# Nanobody interface with a Pandoravirus VLTF3-like protein

A tryptophan sits between a glycine and a glutamate in a loop near the C-terminus of the target, the Poxvirus Late Transcription Factor VLTF3 like protein from Pandoravirus. That loop, together with nearby helical residues, made up the site examined here with a 115-residue nanobody. Every structure and binding effect below came from computation, not measurement.

Target sequence (possibly one domain of the protein): MSVATDHFGVRLRHFDDHLMRLQGSAPMSGTDEAIAAVRQWHADRGVARTEDYTVSTVGRALKDQGFKRLYGYKVHIWHRATGNPTPVLASSEENICLQMFMRIQEPQRRACARLSHAGVLPYDYVLYRLFQLLGWTKHTEDGLVLPTNNPAKRQAYDAVWKCICDEVGWEFL

Starting nanobody: QVQLQESGGGLVQPGGSLRLSCAASGSISSILVMGWYRQPPGKQREWVATILNDGGTIYADSVKGRFAISRDNAKNTVYLQMNDLKPEDTAVYYCNAVKGGVESWGQGTQVTVSS

Computed backbone of the complex, before any changes:
């Protein structure tokens, strides 16, 4: 595997891994400790019922409790903590997402350079936009796939995404 | 919402060919994703093929090499060329499109592969 030719391949593999984590398919060790920390974090804030947990508050709990490494697993951890179902994508739906993700990689690089945006769009944001474009509103309306709670970050990501859409001929929604 | 109308279904012998058409109510050049699904008798609807707005195609393993999806932007039509048809290809075939984040479906066309 050539390092120079695999930069795109690495990002694609990481995005695919993110899709697996969203669906609860990725095997994980050590999550019981994180789940316990998430429960304690909520209890400390007066939230005793797991029905009141959200993916957003689970994500915040992971960061606050020293499990920032597991932030990409926040939907899976929410699922384990609450018993609520995760999104399920058919193989066709995963393939469509991967193809669309592949298509935006060079446009994203150009857009980020033009706008002086450091790094790349977060996978959660990209996935939110792909689901929106694909009409898979169930997964975005349930609060399981969210772009960001931070208005300044949302504005910055939306500017990059607008440039991408303009280049590839997709609607900016 | 895009209106979609399928045509071209029918009865065909095993090994035969059919070409399905999906006519859209407007320009398909701006439609991000179009595709074909099928629902075999007594089974759940399953994906067959997808075509993206730049012409990229994706196929289910069961039809790869036998089916070809294509688009004609001038006619606002997406096609599914089905070759080497088998009895298990018997289904109602549905056209699908996503525009502006809104999914649209046709009413379907029956394909029956039987001797």

Residues are numbered sequentially along each chain, without an antibody numbering scheme. Each mutant carried one edit to the baseline, the best design up to that point. The starting nanobody had no reliably modelled binding position.

## CDR2 and CDR3

With Leu52 to Ser installed in CDR2, the nanobody was predicted to be an inferior binder. The edit exchanged a hydrophobic side chain for a small polar one. Neither version could be placed on the target with confidence, so contacts offered no explanation.

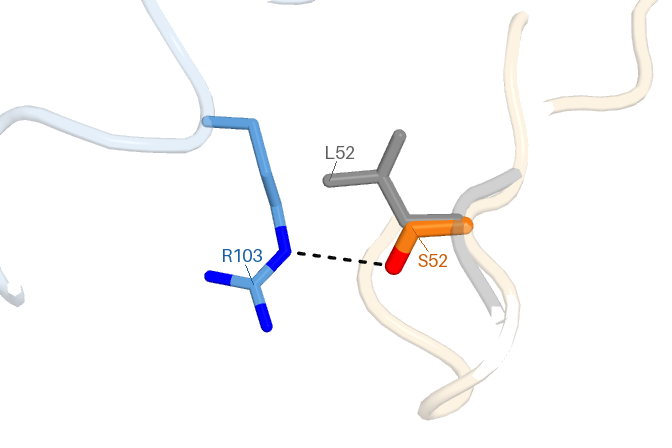
Leu52 to Ser near target Arg103, with the old binder laid onto the new pose (old side chain gray, new one orange, target residues blue). Each close-up shows one of several predicted models, with close polar atoms joined by dashes; some don't hold up in repeat predictions, and the text doesn't count them.

Versus the baseline, the CDR3 mutant Glu103 to Asn was predicted to be the stronger binder. A credible complex now emerged, in which the binder's Asn103 hydrogen-bonded to the backbone of target Gly135. A neutral amide can donate a hydrogen bond to a backbone carbonyl, which a charged glutamate cannot, and this may explain the gain. The mutant became the baseline.

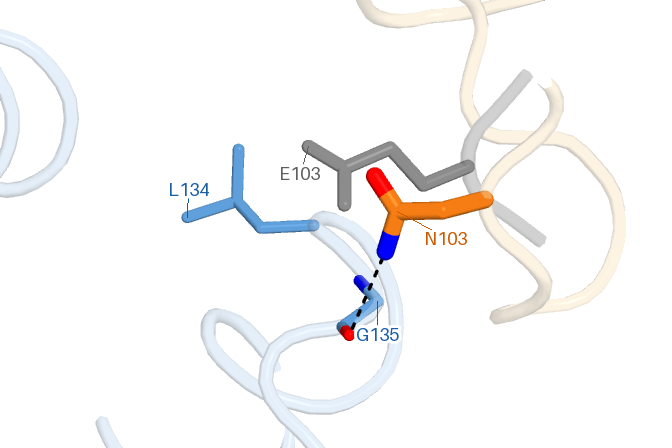
Glu103 to Asn, with target Leu134 and Gly135.

Gly101 to Tyr, also in CDR3, came out as probably a far worse binder. The glycine had only grazed target Gln132, Gly135, Thr137 and Leu173, and with tyrosine the pose became uncertain. The loop may have lain too close to the target to admit a ring, or needed the backbone freedom of glycine.

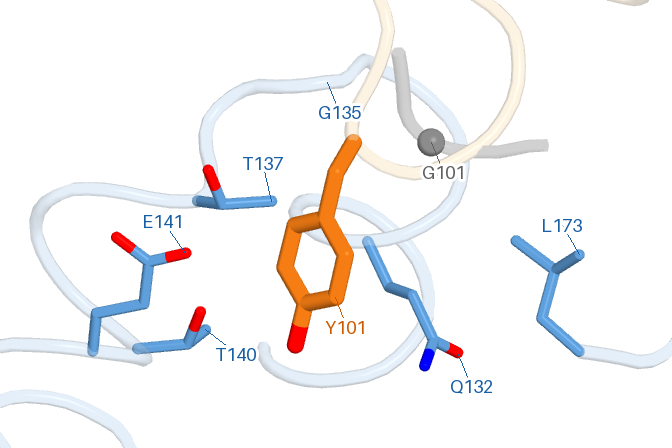
Gly101 to Tyr laid onto the earlier pose, with target residues including Gln132, Gly135, Thr137 and Leu173.

Incorporating Asp54 to Asn in CDR2 reduced the predicted affinity. The aspartate had lain against target Arg103 and formed a salt bridge with it, whereas the mutant had no dependable placement. Asparagine keeps nearly the same shape but lacks the charge, which suggested that the charge was what mattered.

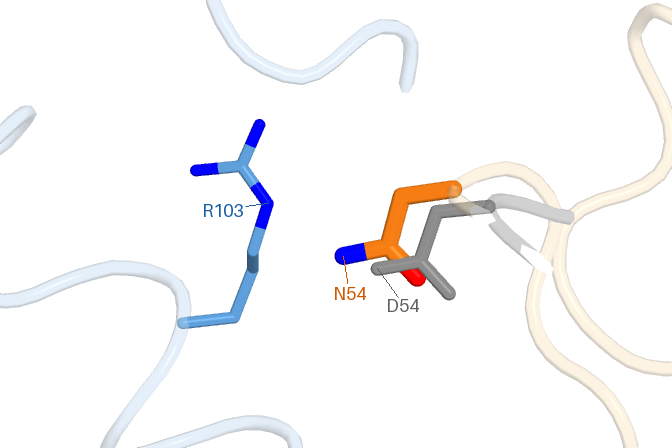
Asp54 to Asn, with target Arg103.

## CDR3 beside the target's Leu134 segment

The Val98 to Glu mutant was modelled as a much looser binder than the baseline. Valine had rested on target Leu134, and with glutamate the complex was no longer well defined. A carboxylate against a leucine would give up water without gaining a polar partner, a likely source of the penalty.

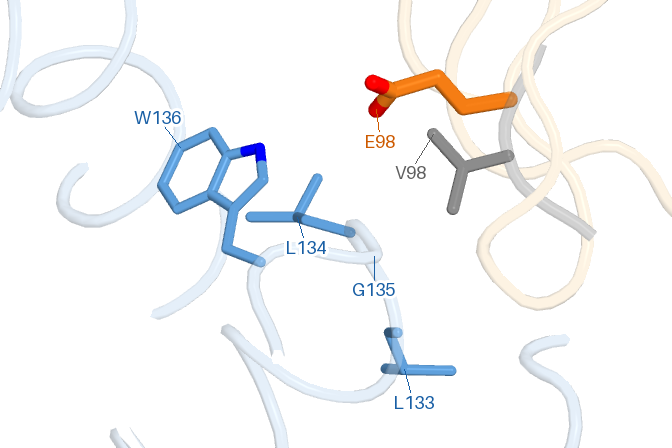
Val98 to Glu, with target Leu133, Leu134, Gly135 and Trp136.

The computed verdict on Val98 to Leu was detrimental. Leucine preserved the hydrophobic character of the contact with target Leu134, yet it gave no trustworthy pose. Being nonpolar was apparently not enough, and the shorter, beta-branched valine may have fitted the space better.

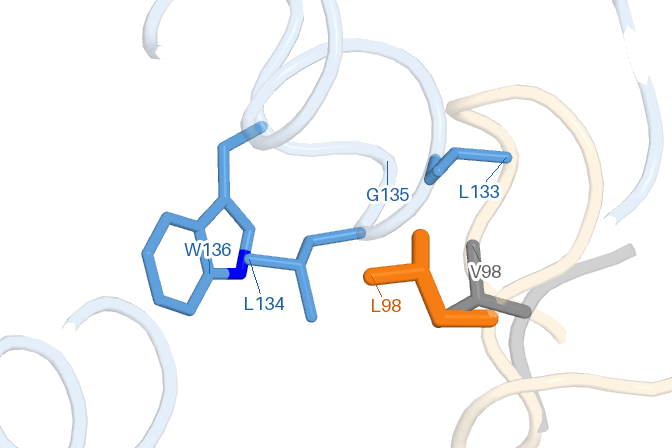
Val98 to Leu laid onto the earlier pose, with target Leu133, Leu134, Gly135 and Trp136.

With Gly101 to Leu installed, the nanobody was expected to be a far inferior binder. The light contacts of glycine around target Gly135 gave way to an unresolved binding position. An aliphatic side chain thus fared as poorly as the aromatic one, pointing to a problem of room or backbone shape.

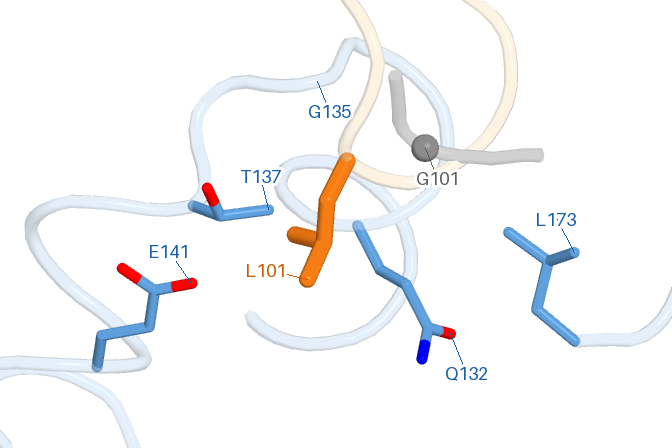
Gly101 to Leu laid onto the earlier pose, with target Gln132, Gly135, Thr137, Glu141 and Leu173.

Against the baseline, Val98 to Asn was predicted to be much the weaker binder. Valine's contact with target Leu134 was again replaced by an uncertain pose. Both polar replacements had cost more than leucine, consistent with a position that needed hydrophobicity first and a compact shape second.

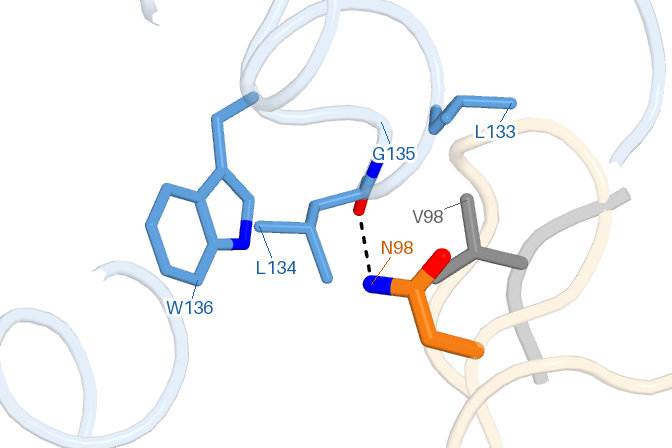
Val98 to Asn, with target Leu133, Leu134, Gly135 and Trp136.

## The flanks of CDR2

Thr57 to Tyr registered as probably a worse binder. The threonine had made no persistent contact with the target, yet the tyrosine mutant could not be placed reliably. The contacts did not account for this result.

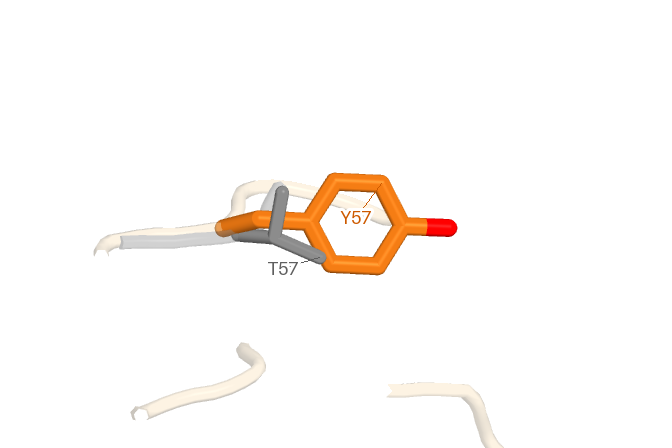
Thr57 to Tyr laid onto the earlier pose, with no target residue close enough to be drawn.

Introducing Thr50 to Ile lowered the computed affinity. Threonine had just brushed target Ile96, so a more hydrophobic residue might have suited the spot, but the mutant had no convincing pose. The added bulk or the missing hydroxyl could have been responsible. The baseline still carried only Glu103 to Asn.

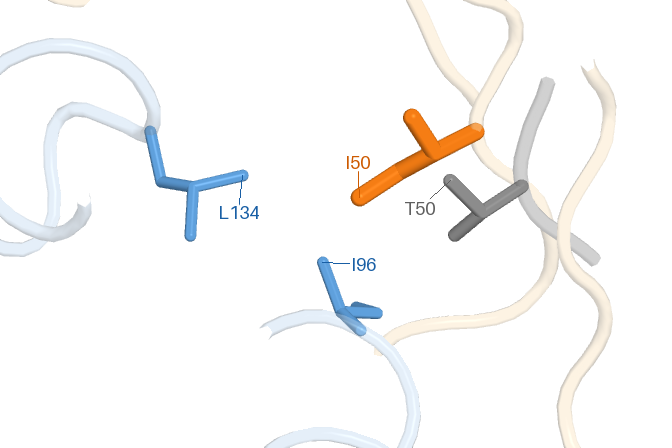
Thr50 to Ile, with target Ile96 and Leu134.

## CDR1 and CDR3 around the hydrophobic patch

The CDR1 mutant Val33 to Leu was modelled as a far tighter binder than the baseline. Valine had pressed on target Leu134, whereas leucine only skimmed Ile96 and Leu134. The gains lay elsewhere. Binder Leu32 now packed against target Leu134, binder Leu52 met target Met100, and binder Gly101 formed a main-chain hydrogen bond with the backbone of target Leu133. Leucine seemed to let all three loops settle more closely, and the edit was carried forward.

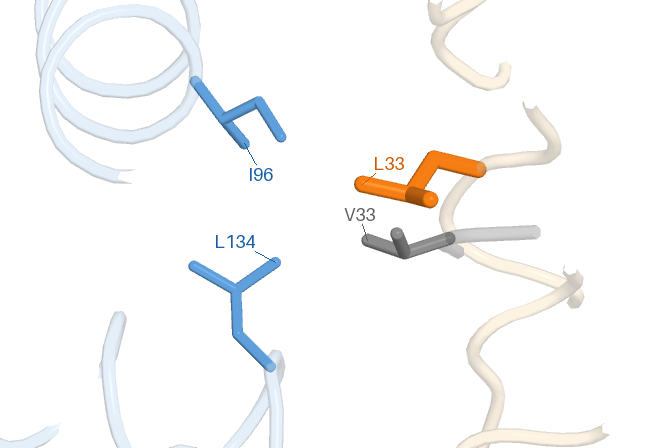
Val33 to Leu, with target Ile96 and Leu134.

On this new baseline, Gly101 to His was predicted to be detrimental. Histidine found a contact with target Leu173, but the backbone hydrogen bond to Leu133 disappeared. The new contact apparently did not make up for displacing the main chain, in keeping with the other bulky replacements of this glycine.

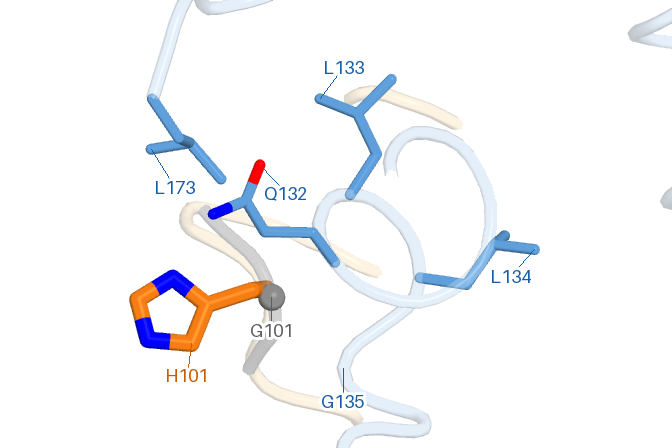
Gly101 to His, with target Gln132, Leu133, Leu134, Gly135 and Leu173.

With Leu33 to Ile installed, the nanobody was expected to be an inferior binder. Isoleucine leaned on target Leu134 more firmly than leucine had. However, binder Leu32 lost its packing on Leu134, Leu52 left target Met100, and Asn53 lost a hydrogen bond to target Trp170. Valine and isoleucine both branch at the beta carbon, and that bulk near the backbone may have held the neighboring residues off the target.

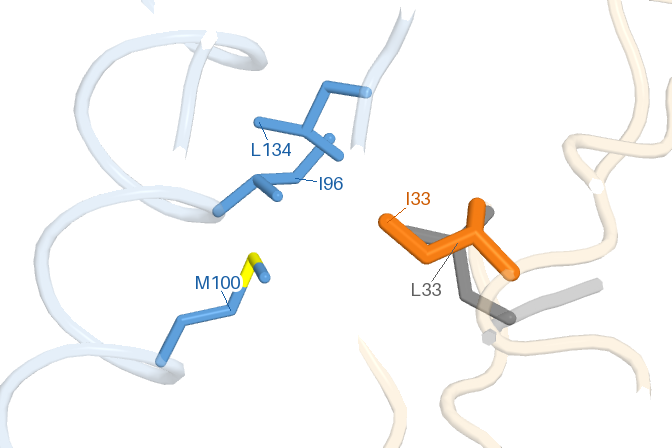
Leu33 to Ile, with target Ile96, Met100 and Leu134.

Versus the baseline, the CDR1 mutant Ser30 to Asn was predicted to be about as good a binder. Both small polar side chains lay against target Glu171, so the contact was essentially unchanged. The baseline kept serine.

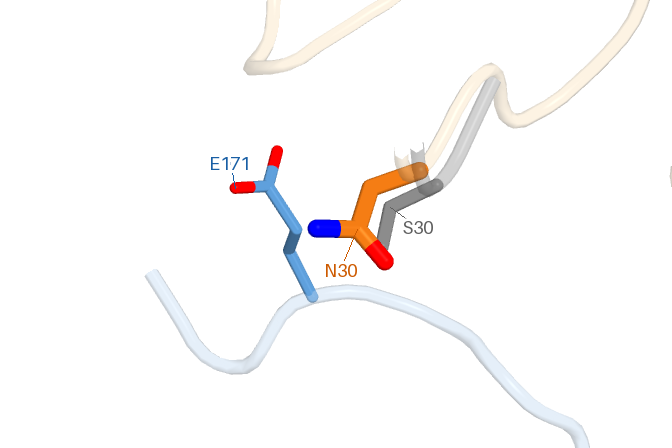
Ser30 to Asn, with target Glu171.

## CDR2 against the Ile96 to Arg103 helix

Leu52 to Phe came out as probably a better binder. Leucine had packed against target Met100, while phenylalanine instead covered Ile96, Gln99 and Arg103. A flat ring can span successive helical turns and lie along the nonpolar stems of glutamine and arginine, which plausibly explained the gain. This mutant became the baseline.

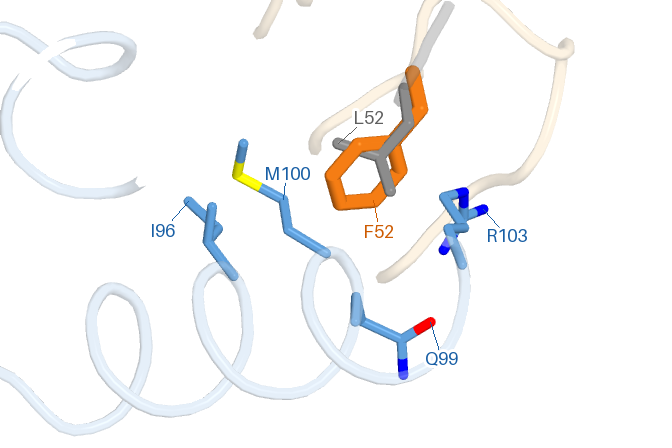
Leu52 to Phe, with target Ile96, Gln99, Met100 and Arg103.

Incorporating Phe52 to Ile sharply reduced the predicted affinity. Of the ring's partners, isoleucine retained only target Arg103. Binder Ile58 gained a contact with target Asn95, but binder Asn53 lost its hydrogen bond to the backbone of target Val168. The smaller, branched side chain probably covered too little of the helix and let CDR2 shift.

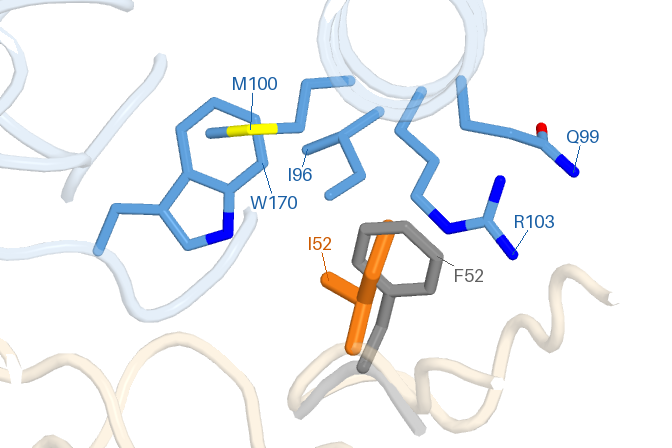
Phe52 to Ile, with target Ile96, Gln99, Met100, Arg103 and Trp170.

## The whole interface

The best design combined Val33 to Leu, Leu52 to Phe and Glu103 to Asn. It had a confidently modelled interface and was predicted to bind far better than the starting nanobody.

Final nanobody: QVQLQESGGGLVQPGGSLRLSCAASGSISSILLMGWYRQPPGKQREWVATIFNDGGTIYADSVKGRFAISRDNAKNTVYLQMNDLKPEDTAVYYCNAVKGGVNSWGQGTQVTVSS

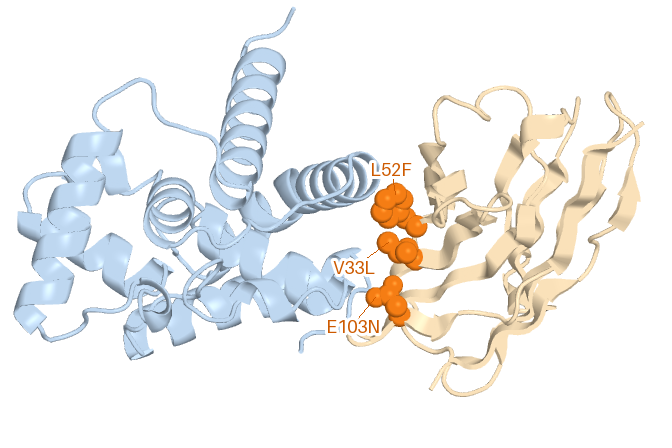
The final complex, with the target pale blue, the binder pale orange and the side chains that differ from the start as orange spheres.

The predictions favored a hydrophobic center. Binder Leu32 lay against target Met100, Leu133, Leu134 and Trp170, with the compact Val98 also on Leu134. Leucine at position 33 appeared to help this packing indirectly. On the target helix, the models preferred an aromatic ring at binder position 52, with Ile58 on Gln99 and framework Trp47 on Ser92 alongside.

Around that center, the models favored a negative charge at binder position 54 for target Arg103, and a neutral amide at binder position 103, which in the final design bonded to the backbone of target Leu134. Binder Asn53 hydrogen-bonded to target Trp170 and the backbones of Val168 and Gly169. Target Glu171 took a salt bridge from binder Lys99 and a backbone hydrogen bond from Gly100. Of these contacts, those from Leu32, Trp47, Asn53, Ile58, Lys99 and Gly100 were never tested by an edit at those positions. Position 30 tolerated either serine or asparagine.

In the binder, the predictions argued against bulky replacements for Gly101, polar or longer residues at 98, beta-branched residues at 33, serine or isoleucine at 52, and loss of the charge at 54. They also preferred the original threonines to isoleucine at 50 and tyrosine at 57.